# An antibody Fv against a Rhizobium HdeA/HdeB family chaperone

## The starting interface

The starting design is an antibody Fv set against a largely helical surface of an HdeA/HdeB family chaperone from an unclassified Rhizobium. All structures and binding outcomes described here are computed, not measured.

Target sequence: MRKAIATLGFGILMAVSTQSHAEVLDMSTLKCSDTANWSEDEAGLVMFWMHGYYGGKAEDTRVDFDAITAVAGKLSEACAANPEVGLMTALKSVVGE

Starting design: VH: DVQLQESGPSLVKPSQTLSLTCSVTGDNPWGFLKSWIRKFPGNRLEYMGYVMFLDITYYNPSLKSRISITRDTSKNQYYLDLNSVTTEDTATYYCANSAFEYWGQGTLVTVSA VL: DIVLTQSPATLSVTPGNSVSLSCRASQSVDKYLHWYQQKSHESPRLLIKYASELESGIPSRFRGRGRGTRFRLSINSVETEDFGMYFCQQSLSLPSTFGGGTKLEIK

Co-folded model of the target and the binder:
Amino acid sequence: MRKAIATLGFGILMAVSTQSHAEVLDMSTLKCSDTANWSEDEAGLVMFWMHGYYGGKAEDTRVDFDAITAVAGKLSEACAANPEVGLMTALKSVVGE
Amino acid sequence: DVQLQESGPSLVKPSQTLSLTCSVTGDNPWGFLKSWIRKFPGNRLEYMGYVMFLDITYYNPSLKSRISITRDTSKNQYYLDLNSVTTEDTATYYCANSAFEYWGQGTLVTVSA
Amino acid sequence: DIVLTQSPATLSVTPGNSVSLSCRASQSVDKYLHWYQQKSHESPRLLIKYASELESGIPSRFRGRGRGTRFRLSINSVETEDFGMYFCQQSLSLPSTFGGGTKLEIK
């Protein structure tokens, strides 16, 4: 079974597990352009984190996969239009709408 | 625009495994979940399950251990395997994105001796 | 599983008239109820999401209402292109389930 282990988003691409290592990533440091080569797994991890981040602020325990996918689509469009904008800034603009 | 297309055999014998492929083009690169749905004769729709990022799956309990949904993201393909089929598995099989906004054209699979 | 019951099973209408289709859930699905149209030899087409949100590209003559266990799809001034099957679907509880459908046909 070929598992391109979805490494921790932006840390390490490894053929073997890196479970013994963790990388701290401050999401506020990412630009839209940093997302250009995300795999499906990396995108899924980040979008679920973002859903949890905003859901936690609202104390909403529901996970709506359709809503996450819709936000992902809007975010992808916003980021294509403005590659140098901060990722969290773009996300706030699509979520606040 | 997202396009999904199902492919595979149109005729399967009872007790065999039904194997279908969903090929996806034009998808949002951040579309991370694909579902399989089937429509029986008589217009009854049944949600079969999904596969999503990290190979996380859900299977409808009605299908128990007969179902397997897998993917190959390098080919942007998603696969359905349904074991030990009977004539009651005759249906049109669809793949769809997570929001069911886009569906494949569907492929009719007949299970017959 | 949450059972969705659609009524009527068949609805005959003259183009230009308005109709309303019903979907009842066996337990609350909150707003997580969606409507699809399926014409002969076509795939399902999403019309309404989250009970009342019109999907992009869907004509405004389609309208959804409801919350909890009772939902309706209204079509104002039915056009000939509207004939076909209509399904409701709930996405709150796995497995997701569909109603048995309402066939909209020309009178």

Numbering runs sequentially along each chain, not by an antibody scheme. Numbered residues without a heavy-chain or light-chain label belong to the target.

Heavy-chain Trp30, Phe32 and Phe53 lie against the target's helices, while heavy-chain Leu33, Tyr50 and Met52 gather around Phe65. Heavy-chain Arg71, in the framework, forms salt bridges with Glu40 and Asp41, and CDR-H3 reaches Asp66 and Thr69. The light chain meets a loop carrying Arg62 and Asp64.

Each step is compared with the parent, the best design so far. Swaps are made in groups, so their individual effects can only be inferred.

## Aromatic contacts with the target

Step 1 swaps heavy-chain Phe32 to Gly, light-chain Asp30 to Gln and light-chain Tyr50 to Ile. The phenylalanine rests on Glu40, Gly44, Phe48 and Ile68, the aspartate pairs with Arg62, and the tyrosine hydrogen-bonds to Asp64. The combination is predicted to be strongly deleterious. No reliable complex emerges, plausibly because nonpolar bulk and polar partners disappear together.

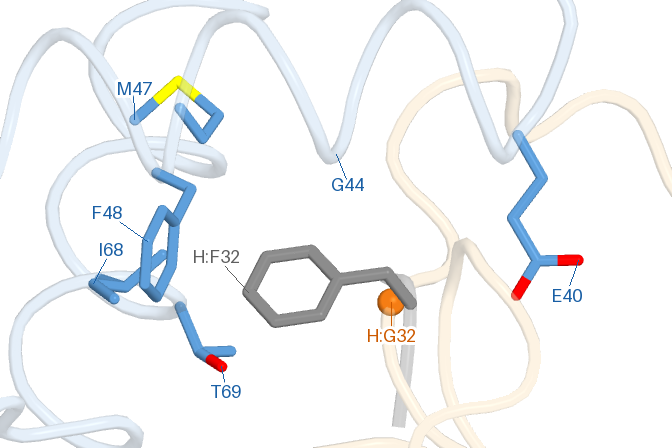
Heavy-chain Phe32 to Gly near Glu40, Gly44, Phe48 and Ile68, with the old side chain in gray, the new in orange and target residues in blue. Only one of the repeated predictions is pictured each time, with dashes for its possible hydrogen bonds; the text follows the consensus of the predictions, so the two can differ.

In step 2, heavy-chain Leu33 goes to Ile, heavy-chain Phe53 to Lys and light-chain Tyr32 to Gln. The leucine touches Phe65, the phenylalanine covers Asp41, Gly44, Leu45 and Phe48, and the tyrosine hydrogen-bonds to Arg62. This variant comes out far behind in the prediction. Its placement is uncertain, but a charged lysine may suit the mostly nonpolar patch poorly.

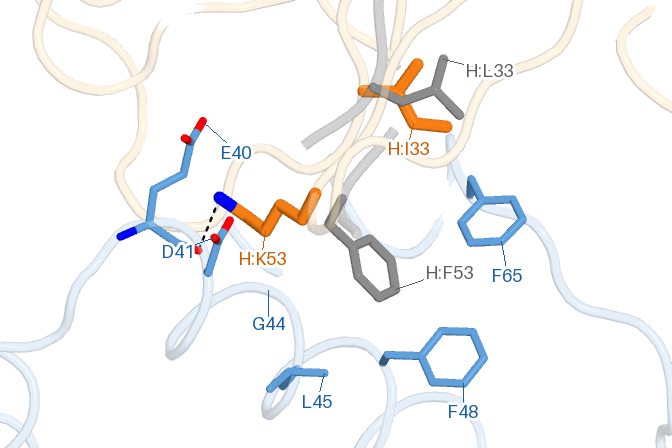
Heavy-chain Phe53 to Lys and Leu33 to Ile, with the target's Asp41, Leu45, Phe48 and Phe65.

Step 3 changes heavy-chain Met52 to Val and heavy-chain Phe53 to Met. Both original residues contact Phe48, and the methionine also reaches Phe65. The pair is computed to be unfavorable. The model finds no dependable pose, which suggests that keeping these positions hydrophobic is not enough and that shape matters too.

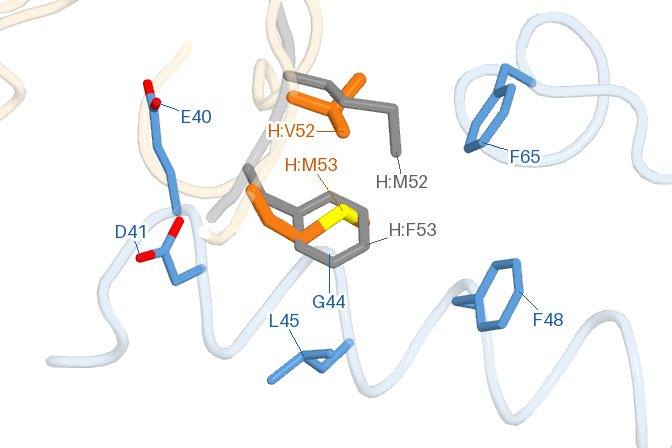
Heavy-chain Phe53 to Met and Met52 to Val beside the target's Gly44, Phe48 and Phe65.

Step 4 combines heavy-chain Trp30 to Ile, heavy-chain Tyr50 to Ser and light-chain Tyr50 to Trp. The original tryptophan spans Thr35, Trp38, Ala43, Met47, Ala72, Leu75 and Ser76, while the tyrosines meet Phe65 and Asp64, respectively. These swaps are predicted to destabilize the complex severely. The Fv cannot be placed with confidence, and isoleucine probably covers too little of the surface beneath the indole ring.

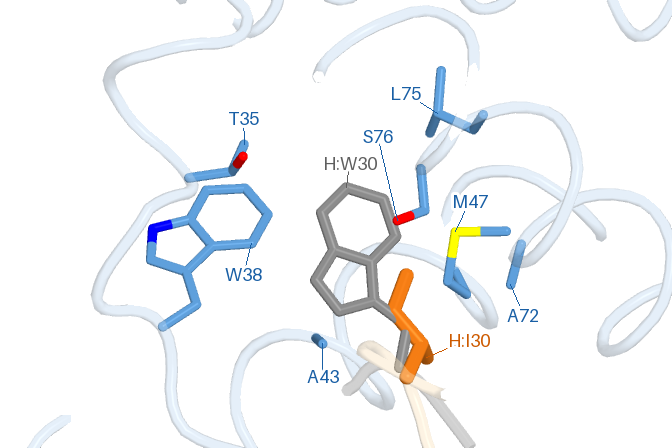
Heavy-chain Trp30 to Ile among the target's Trp38, Ala43, Met47, Ala72 and Leu75.

## The surroundings of Glu40 and Arg62

Step 5 swaps heavy-chain Lys34 to Arg and heavy-chain Ile56 to Met, at positions with no persistent target contact. The result is predicted to be beneficial and becomes the parent. The arginine forms a salt bridge with Glu40, while the methionine makes no lasting contact. Heavy-chain Phe32 trades Phe48 for Ala43, Met47 and Ala72; heavy-chain Trp30 leaves Met47, and heavy-chain Tyr50 leaves Phe65. Arginine's longer reach toward the carboxylate is the likeliest explanation.

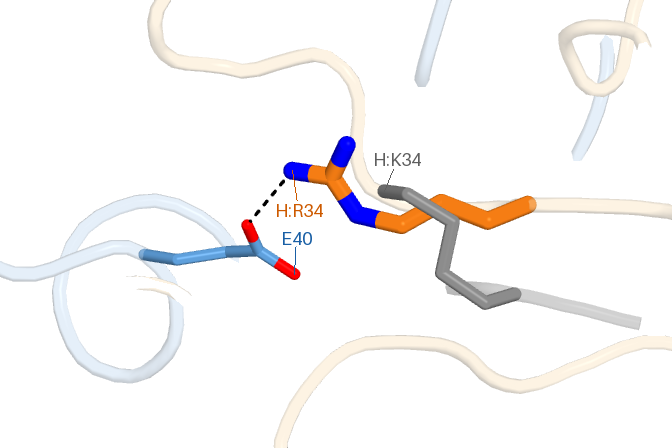
Heavy-chain Lys34 to Arg next to the target's Glu40.

Step 6 changes heavy-chain Phe100 to Met and light-chain Tyr32 to Trp. The phenylalanine has no regular target partner, and the tyrosine now leans on Arg62. The pair is predicted to be neutral, so the parent stays. Tryptophan keeps the Arg62 contact and hydrogen-bonds to Asp64, the methionine finds no partner, and heavy-chain Leu54 loses Leu45. Either aromatic ring seems able to support the arginine side chain.

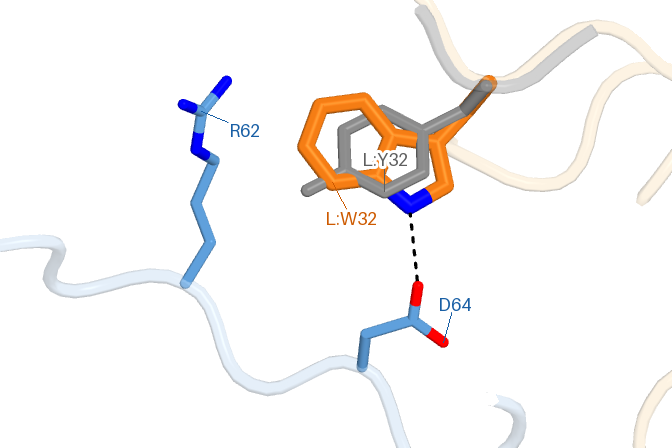
Light-chain Tyr32 to Trp with the target's Arg62 and Asp64.

In step 7, heavy-chain Phe32 goes to Ala and heavy-chain Phe53 to Trp. The former sits among Glu40, Ala43, Gly44, Met47, Ile68 and Ala72, and the latter now rests on Glu40 and Gly44. The variant comes out behind in the prediction. Tryptophan reaches Asp41, Gly44, Phe48 and Phe65, but alanine only grazes Glu40 and Thr69. Added bulk in CDR-H2 apparently cannot make up for the space vacated in CDR-H1.

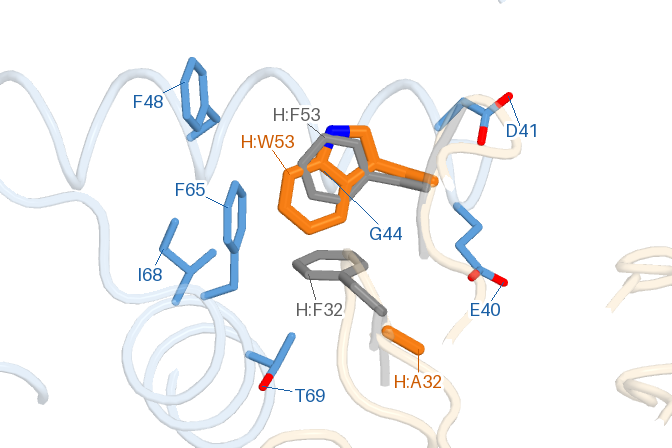
Heavy-chain Phe53 to Trp and Phe32 to Ala, with the target's Glu40, Gly44, Phe48 and Ile68.

Step 8 makes three heavy-chain swaps: Pro29 to Met, Phe53 to Ser and Ser98 to Lys. The proline touches Ser76, the phenylalanine touches Glu40 and Gly44, and the serine contacts Asp66 and hydrogen-bonds to Thr69. Together they are predicted to be harmful. Methionine reaches Thr35, Glu40 and Ala43, and the new serine bonds to the Glu40 backbone, but lysine merely brushes Phe65, Asp66 and Thr69. Losing the ring and the Thr69 hydrogen bond may outweigh these gains.

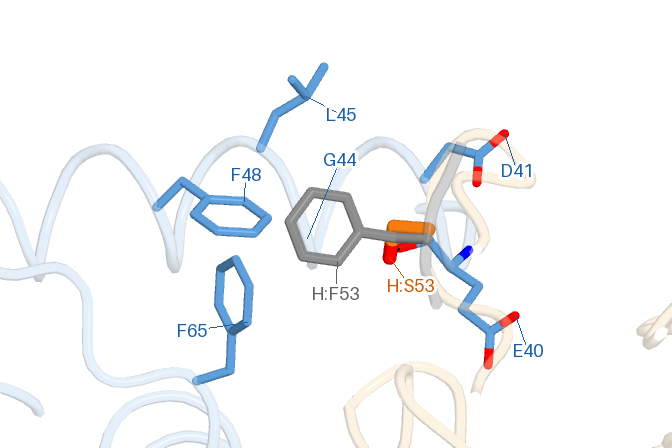
Heavy-chain Phe53 to Ser near the target's Glu40, Asp41 and Gly44.

## The stretch from Arg62 to Asp66

Step 9 swaps heavy-chain Leu33 to Val, light-chain Asp30 to Asn and light-chain Tyr32 to Gln. The leucine contacts Phe65, while the aspartate and tyrosine hold Arg62 by a salt bridge and by packing. The set is computed to be highly unfavorable. No trustworthy pose results, perhaps because Arg62 loses both its countercharge and its supporting ring, though the shorter valine may contribute.

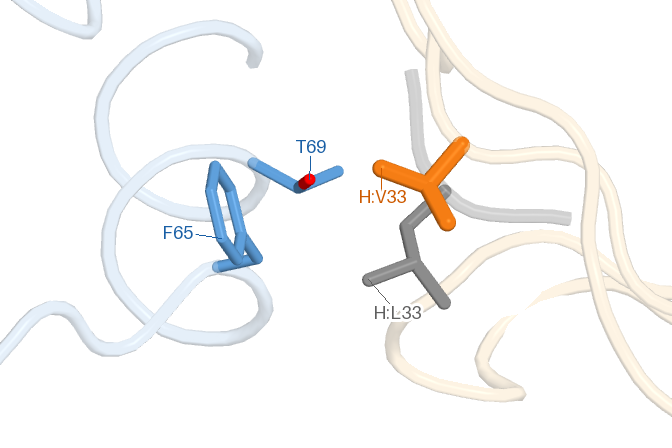
Heavy-chain Leu33 to Val beside the target's Phe65 and Thr69.

Step 10 changes light-chain Tyr32 to Asp and light-chain Tyr50 to Ser. These rings lie against Arg62 and Asp64, respectively, and the second also hydrogen-bonds to its partner. The prediction puts this variant well behind the parent, by a wide margin. Its binding position is unresolved. Small polar residues presumably leave the loop poorly covered, and the added negative charge may repel Asp64.

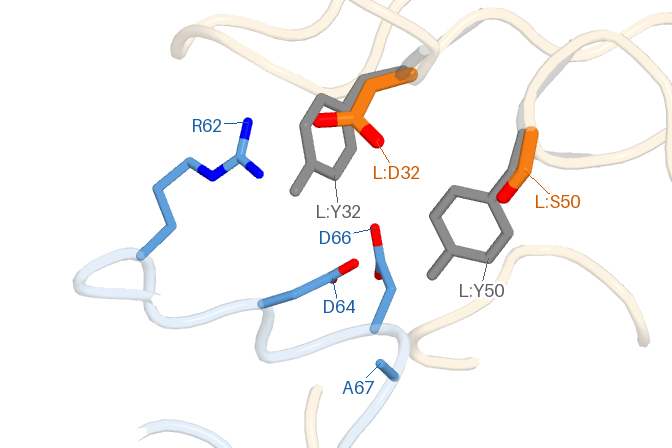
Light-chain Tyr50 to Ser and Tyr32 to Asp, laid onto the parent's pose, with the target's Arg62, Asp64 and Asp66.

Step 11 pairs heavy-chain Pro29 to Ser with light-chain Tyr32 to Gln, replacing residues that rest on Ser76 and Arg62. The swaps are predicted to be deleterious. Serine keeps no stable contact. Glutamine hydrogen-bonds to Asp64, but light-chain Asp30 loses its Arg62 salt bridge and light-chain Tyr50 stops packing against Asp64. The missing ring may have helped organize these neighbors.

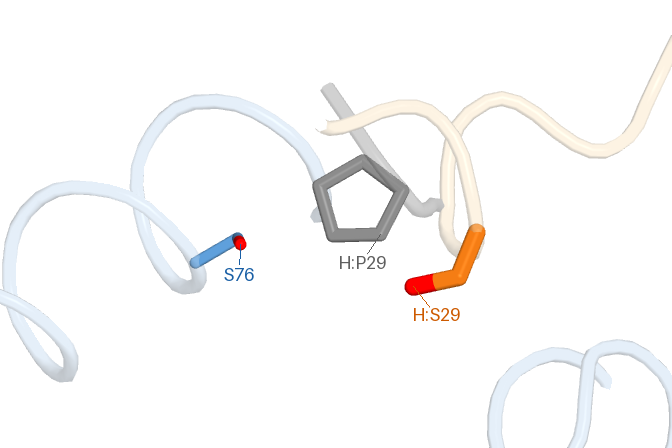
Heavy-chain Pro29 to Ser next to the target's Ser76.

In step 12, heavy-chain Gly31 goes to Pro and light-chain Ser91 to Arg. The glycine only skims Glu40 and Thr69, and the serine hardly reaches Asp66. This pair is predicted to stabilize the complex, and both swaps are carried forward. Proline settles against Glu40, arginine forms a salt bridge with Asp66, and heavy-chain Phe32 gains Thr69. A stiffer CDR-H1 and a new charge pair could each contribute.

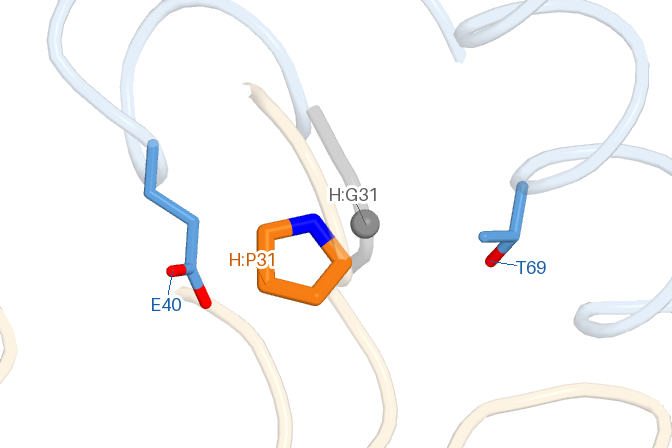
Heavy-chain Gly31 to Pro with the target's Glu40 and Thr69.

## CDR-H1 and CDR-H2 against the helices

Step 13 makes three heavy-chain swaps: Phe32 to Leu, Met52 to Leu and Tyr58 to Phe. The original phenylalanine spans Glu40, Ala43, Gly44, Met47, Ile68, Thr69 and Ala72; the methionine touches Phe65, and the tyrosine has no consistent partner. The variant comes out ahead in the prediction and is the new parent. Heavy-chain Leu32 contacts Gly44, Ile68 and Thr69 and gains a backbone hydrogen bond to Glu40. Heavy-chain Leu52 retains Phe65, and the new phenylalanine makes no steady contact. The more compact leucine may let the CDR-H1 backbone approach Glu40.

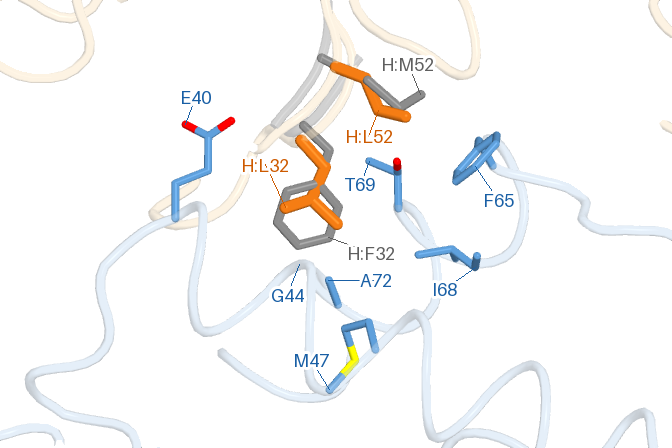
Heavy-chain Phe32 to Leu and Met52 to Leu among the target's Glu40, Gly44, Phe65 and Ile68.

Step 14 changes heavy-chain Trp30 to Leu and heavy-chain Leu33 to Arg. The tryptophan covers Thr35, Trp38, Ala43, Ala72, Leu75 and Ser76, while the leucine now lightly touches Phe65 and Thr69. The pair is predicted to be very harmful. Arginine rests on Phe65 and pairs with Asp66, but the new leucine reaches only Ala43, Met47 and Ala72, and heavy-chain Leu32 loses its Glu40 bond. The salt bridge apparently cannot offset the missing indole.

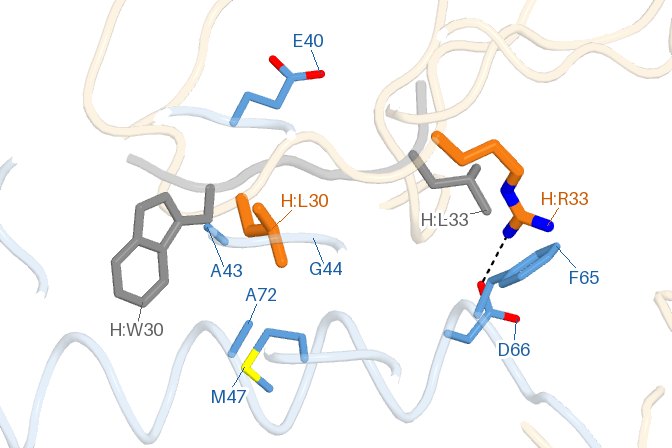
Heavy-chain Trp30 to Leu and Leu33 to Arg, with the target's Ala43, Phe65, Asp66 and Ala72.

In step 15, heavy-chain Leu32 goes to Tyr and heavy-chain Phe53 to Thr. The leucine contacts Gly44, Ile68 and Thr69, with its backbone bonded to Glu40, and the phenylalanine lies on Gly44 and Phe65. The combination is computed to be strongly unfavorable. Tyrosine retains only Thr69, while threonine hydrogen-bonds to Asp41 and touches Gly44 and Phe48. Heavy-chain Pro31 shifts from Glu40 to Gly44 and Met47, suggesting that the larger, polar ring displaces the loop.

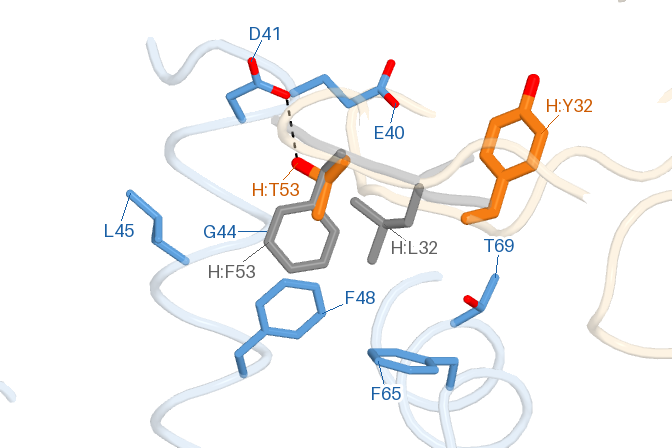
Heavy-chain Phe53 to Thr and Leu32 to Tyr near the target's Glu40, Asp41, Gly44 and Thr69.

Step 16 swaps heavy-chain Trp30 to Phe and heavy-chain Leu32 to Phe. The tryptophan extends from Thr35 and Trp38 to Leu75 and Ser76, and the leucine sits by Glu40, Gly44, Ile68 and Thr69. The change is predicted to destabilize the complex. Heavy-chain Phe30 keeps only Ala43, Ala72 and Ser76. Heavy-chain Phe32 recovers its earlier packing but lacks the Glu40 backbone bond. Both losses probably matter.

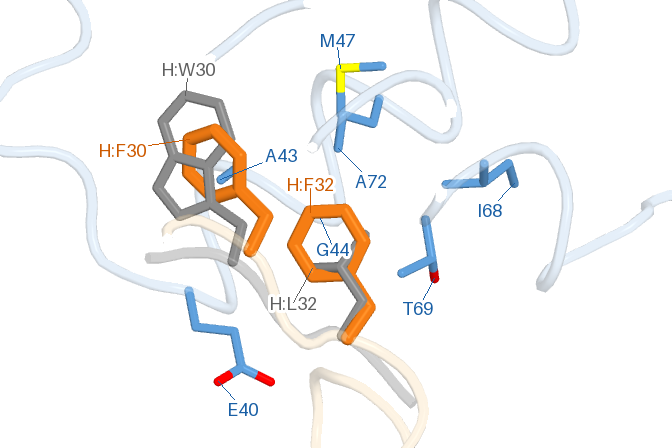
Heavy-chain Leu32 to Phe and Trp30 to Phe, with the target's Glu40, Ala43, Ile68 and Ala72.

Step 17 combines heavy-chain Leu54 to Lys with light-chain Asp30 to Gly. The leucine contacts Asp41 and Leu45 and has a backbone hydrogen bond to Asp41, while the aspartate pairs with Arg62. This variant falls behind in the prediction. Lysine preserves the Asp41 contacts without adding a salt bridge and gives up Leu45; glycine leaves Arg62. The cost likely reflects lost packing, lost charge pairing or both.

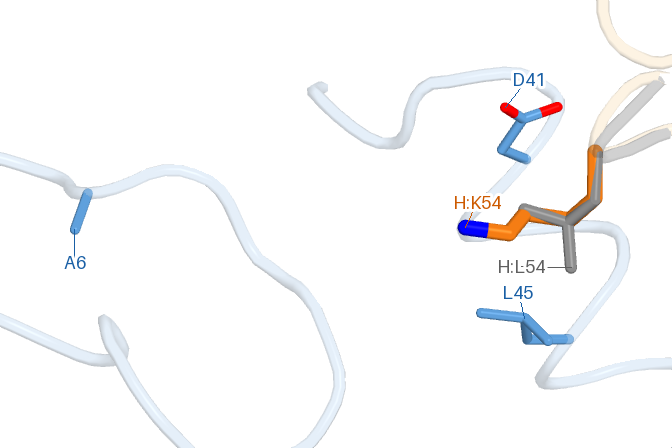
Heavy-chain Leu54 to Lys beside the target's Asp41 and Leu45.

Step 18 changes heavy-chain Leu32 to Val and heavy-chain Leu54 to Tyr. The first leucine meets Glu40, Gly44, Ile68 and Thr69, and the second meets Asp41 and Leu45. The pair is predicted to be deleterious. Tyrosine preserves its predecessor's contacts, whereas valine keeps Ile68 and Thr69 but loses Gly44 and the Glu40 backbone bond. Valine may be too short to seat the loop in the same way.

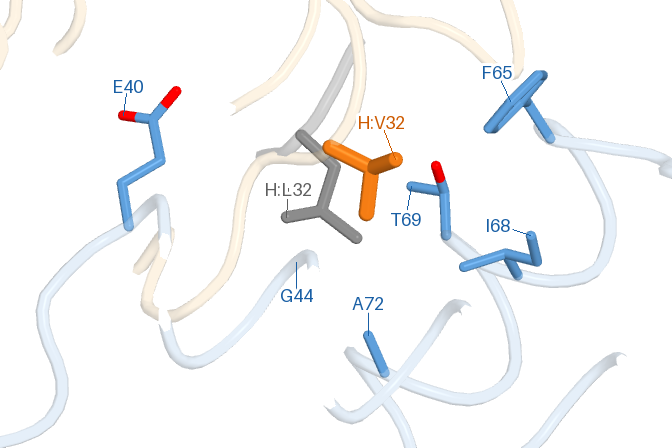
Heavy-chain Leu32 to Val with the target's Glu40, Gly44, Ile68 and Thr69.

## What the target wants

The best design is the product of step 13. It carries heavy-chain Pro31, Leu32, Arg34, Leu52, Met56 and Phe58, together with light-chain Arg91. It comes out far ahead of the starting design in the prediction, although its modelled interface is only moderately confident.

Final design: VH: DVQLQESGPSLVKPSQTLSLTCSVTGDNPWPLLRSWIRKFPGNRLEYMGYVLFLDMTFYNPSLKSRISITRDTSKNQYYLDLNSVTTEDTATYYCANSAFEYWGQGTLVTVSA VL: DIVLTQSPATLSVTPGNSVSLSCRASQSVDKYLHWYQQKSHESPRLLIKYASELESGIPSRFRGRGRGTRFRLSINSVETEDFGMYFCQQRLSLPSTFGGGTKLEIK

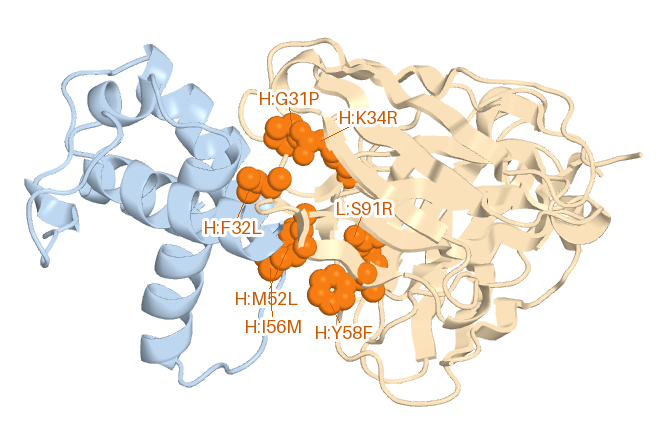
The whole final complex, with the target in pale blue, the binder in pale orange and side chains that differ from the start as orange spheres.

On the helices, the predictions favor a broad indole at heavy-chain position 30, proline at 31 and a medium-sized leucine at 32, whose backbone bonds to Glu40. In CDR-H2, they favor leucine at 52 against Phe65, phenylalanine at 53 over Gly44 and Phe65, and leucine at 54 against Asp41 and Leu45.

Around this nonpolar center, the favored designs match the target's charges: heavy-chain Arg34 with Glu40, heavy-chain Arg71 with Glu40 and Asp41, light-chain Arg91 with Asp66, and light-chain Asp30 with Arg62. They also keep heavy-chain Ser98 bonded to Thr69, light-chain Tyr50 bonded to Asp64, and an aromatic ring at light-chain position 32.

With the caveat that no swap is tested alone, the predictions argue against shrinking heavy-chain Trp30, moving far from leucine's size at heavy-chain position 32, replacing heavy-chain Leu33 or Phe53, or stripping Arg62 of its partners. They favor new salt bridges from previously underused positions, with the existing packing preserved.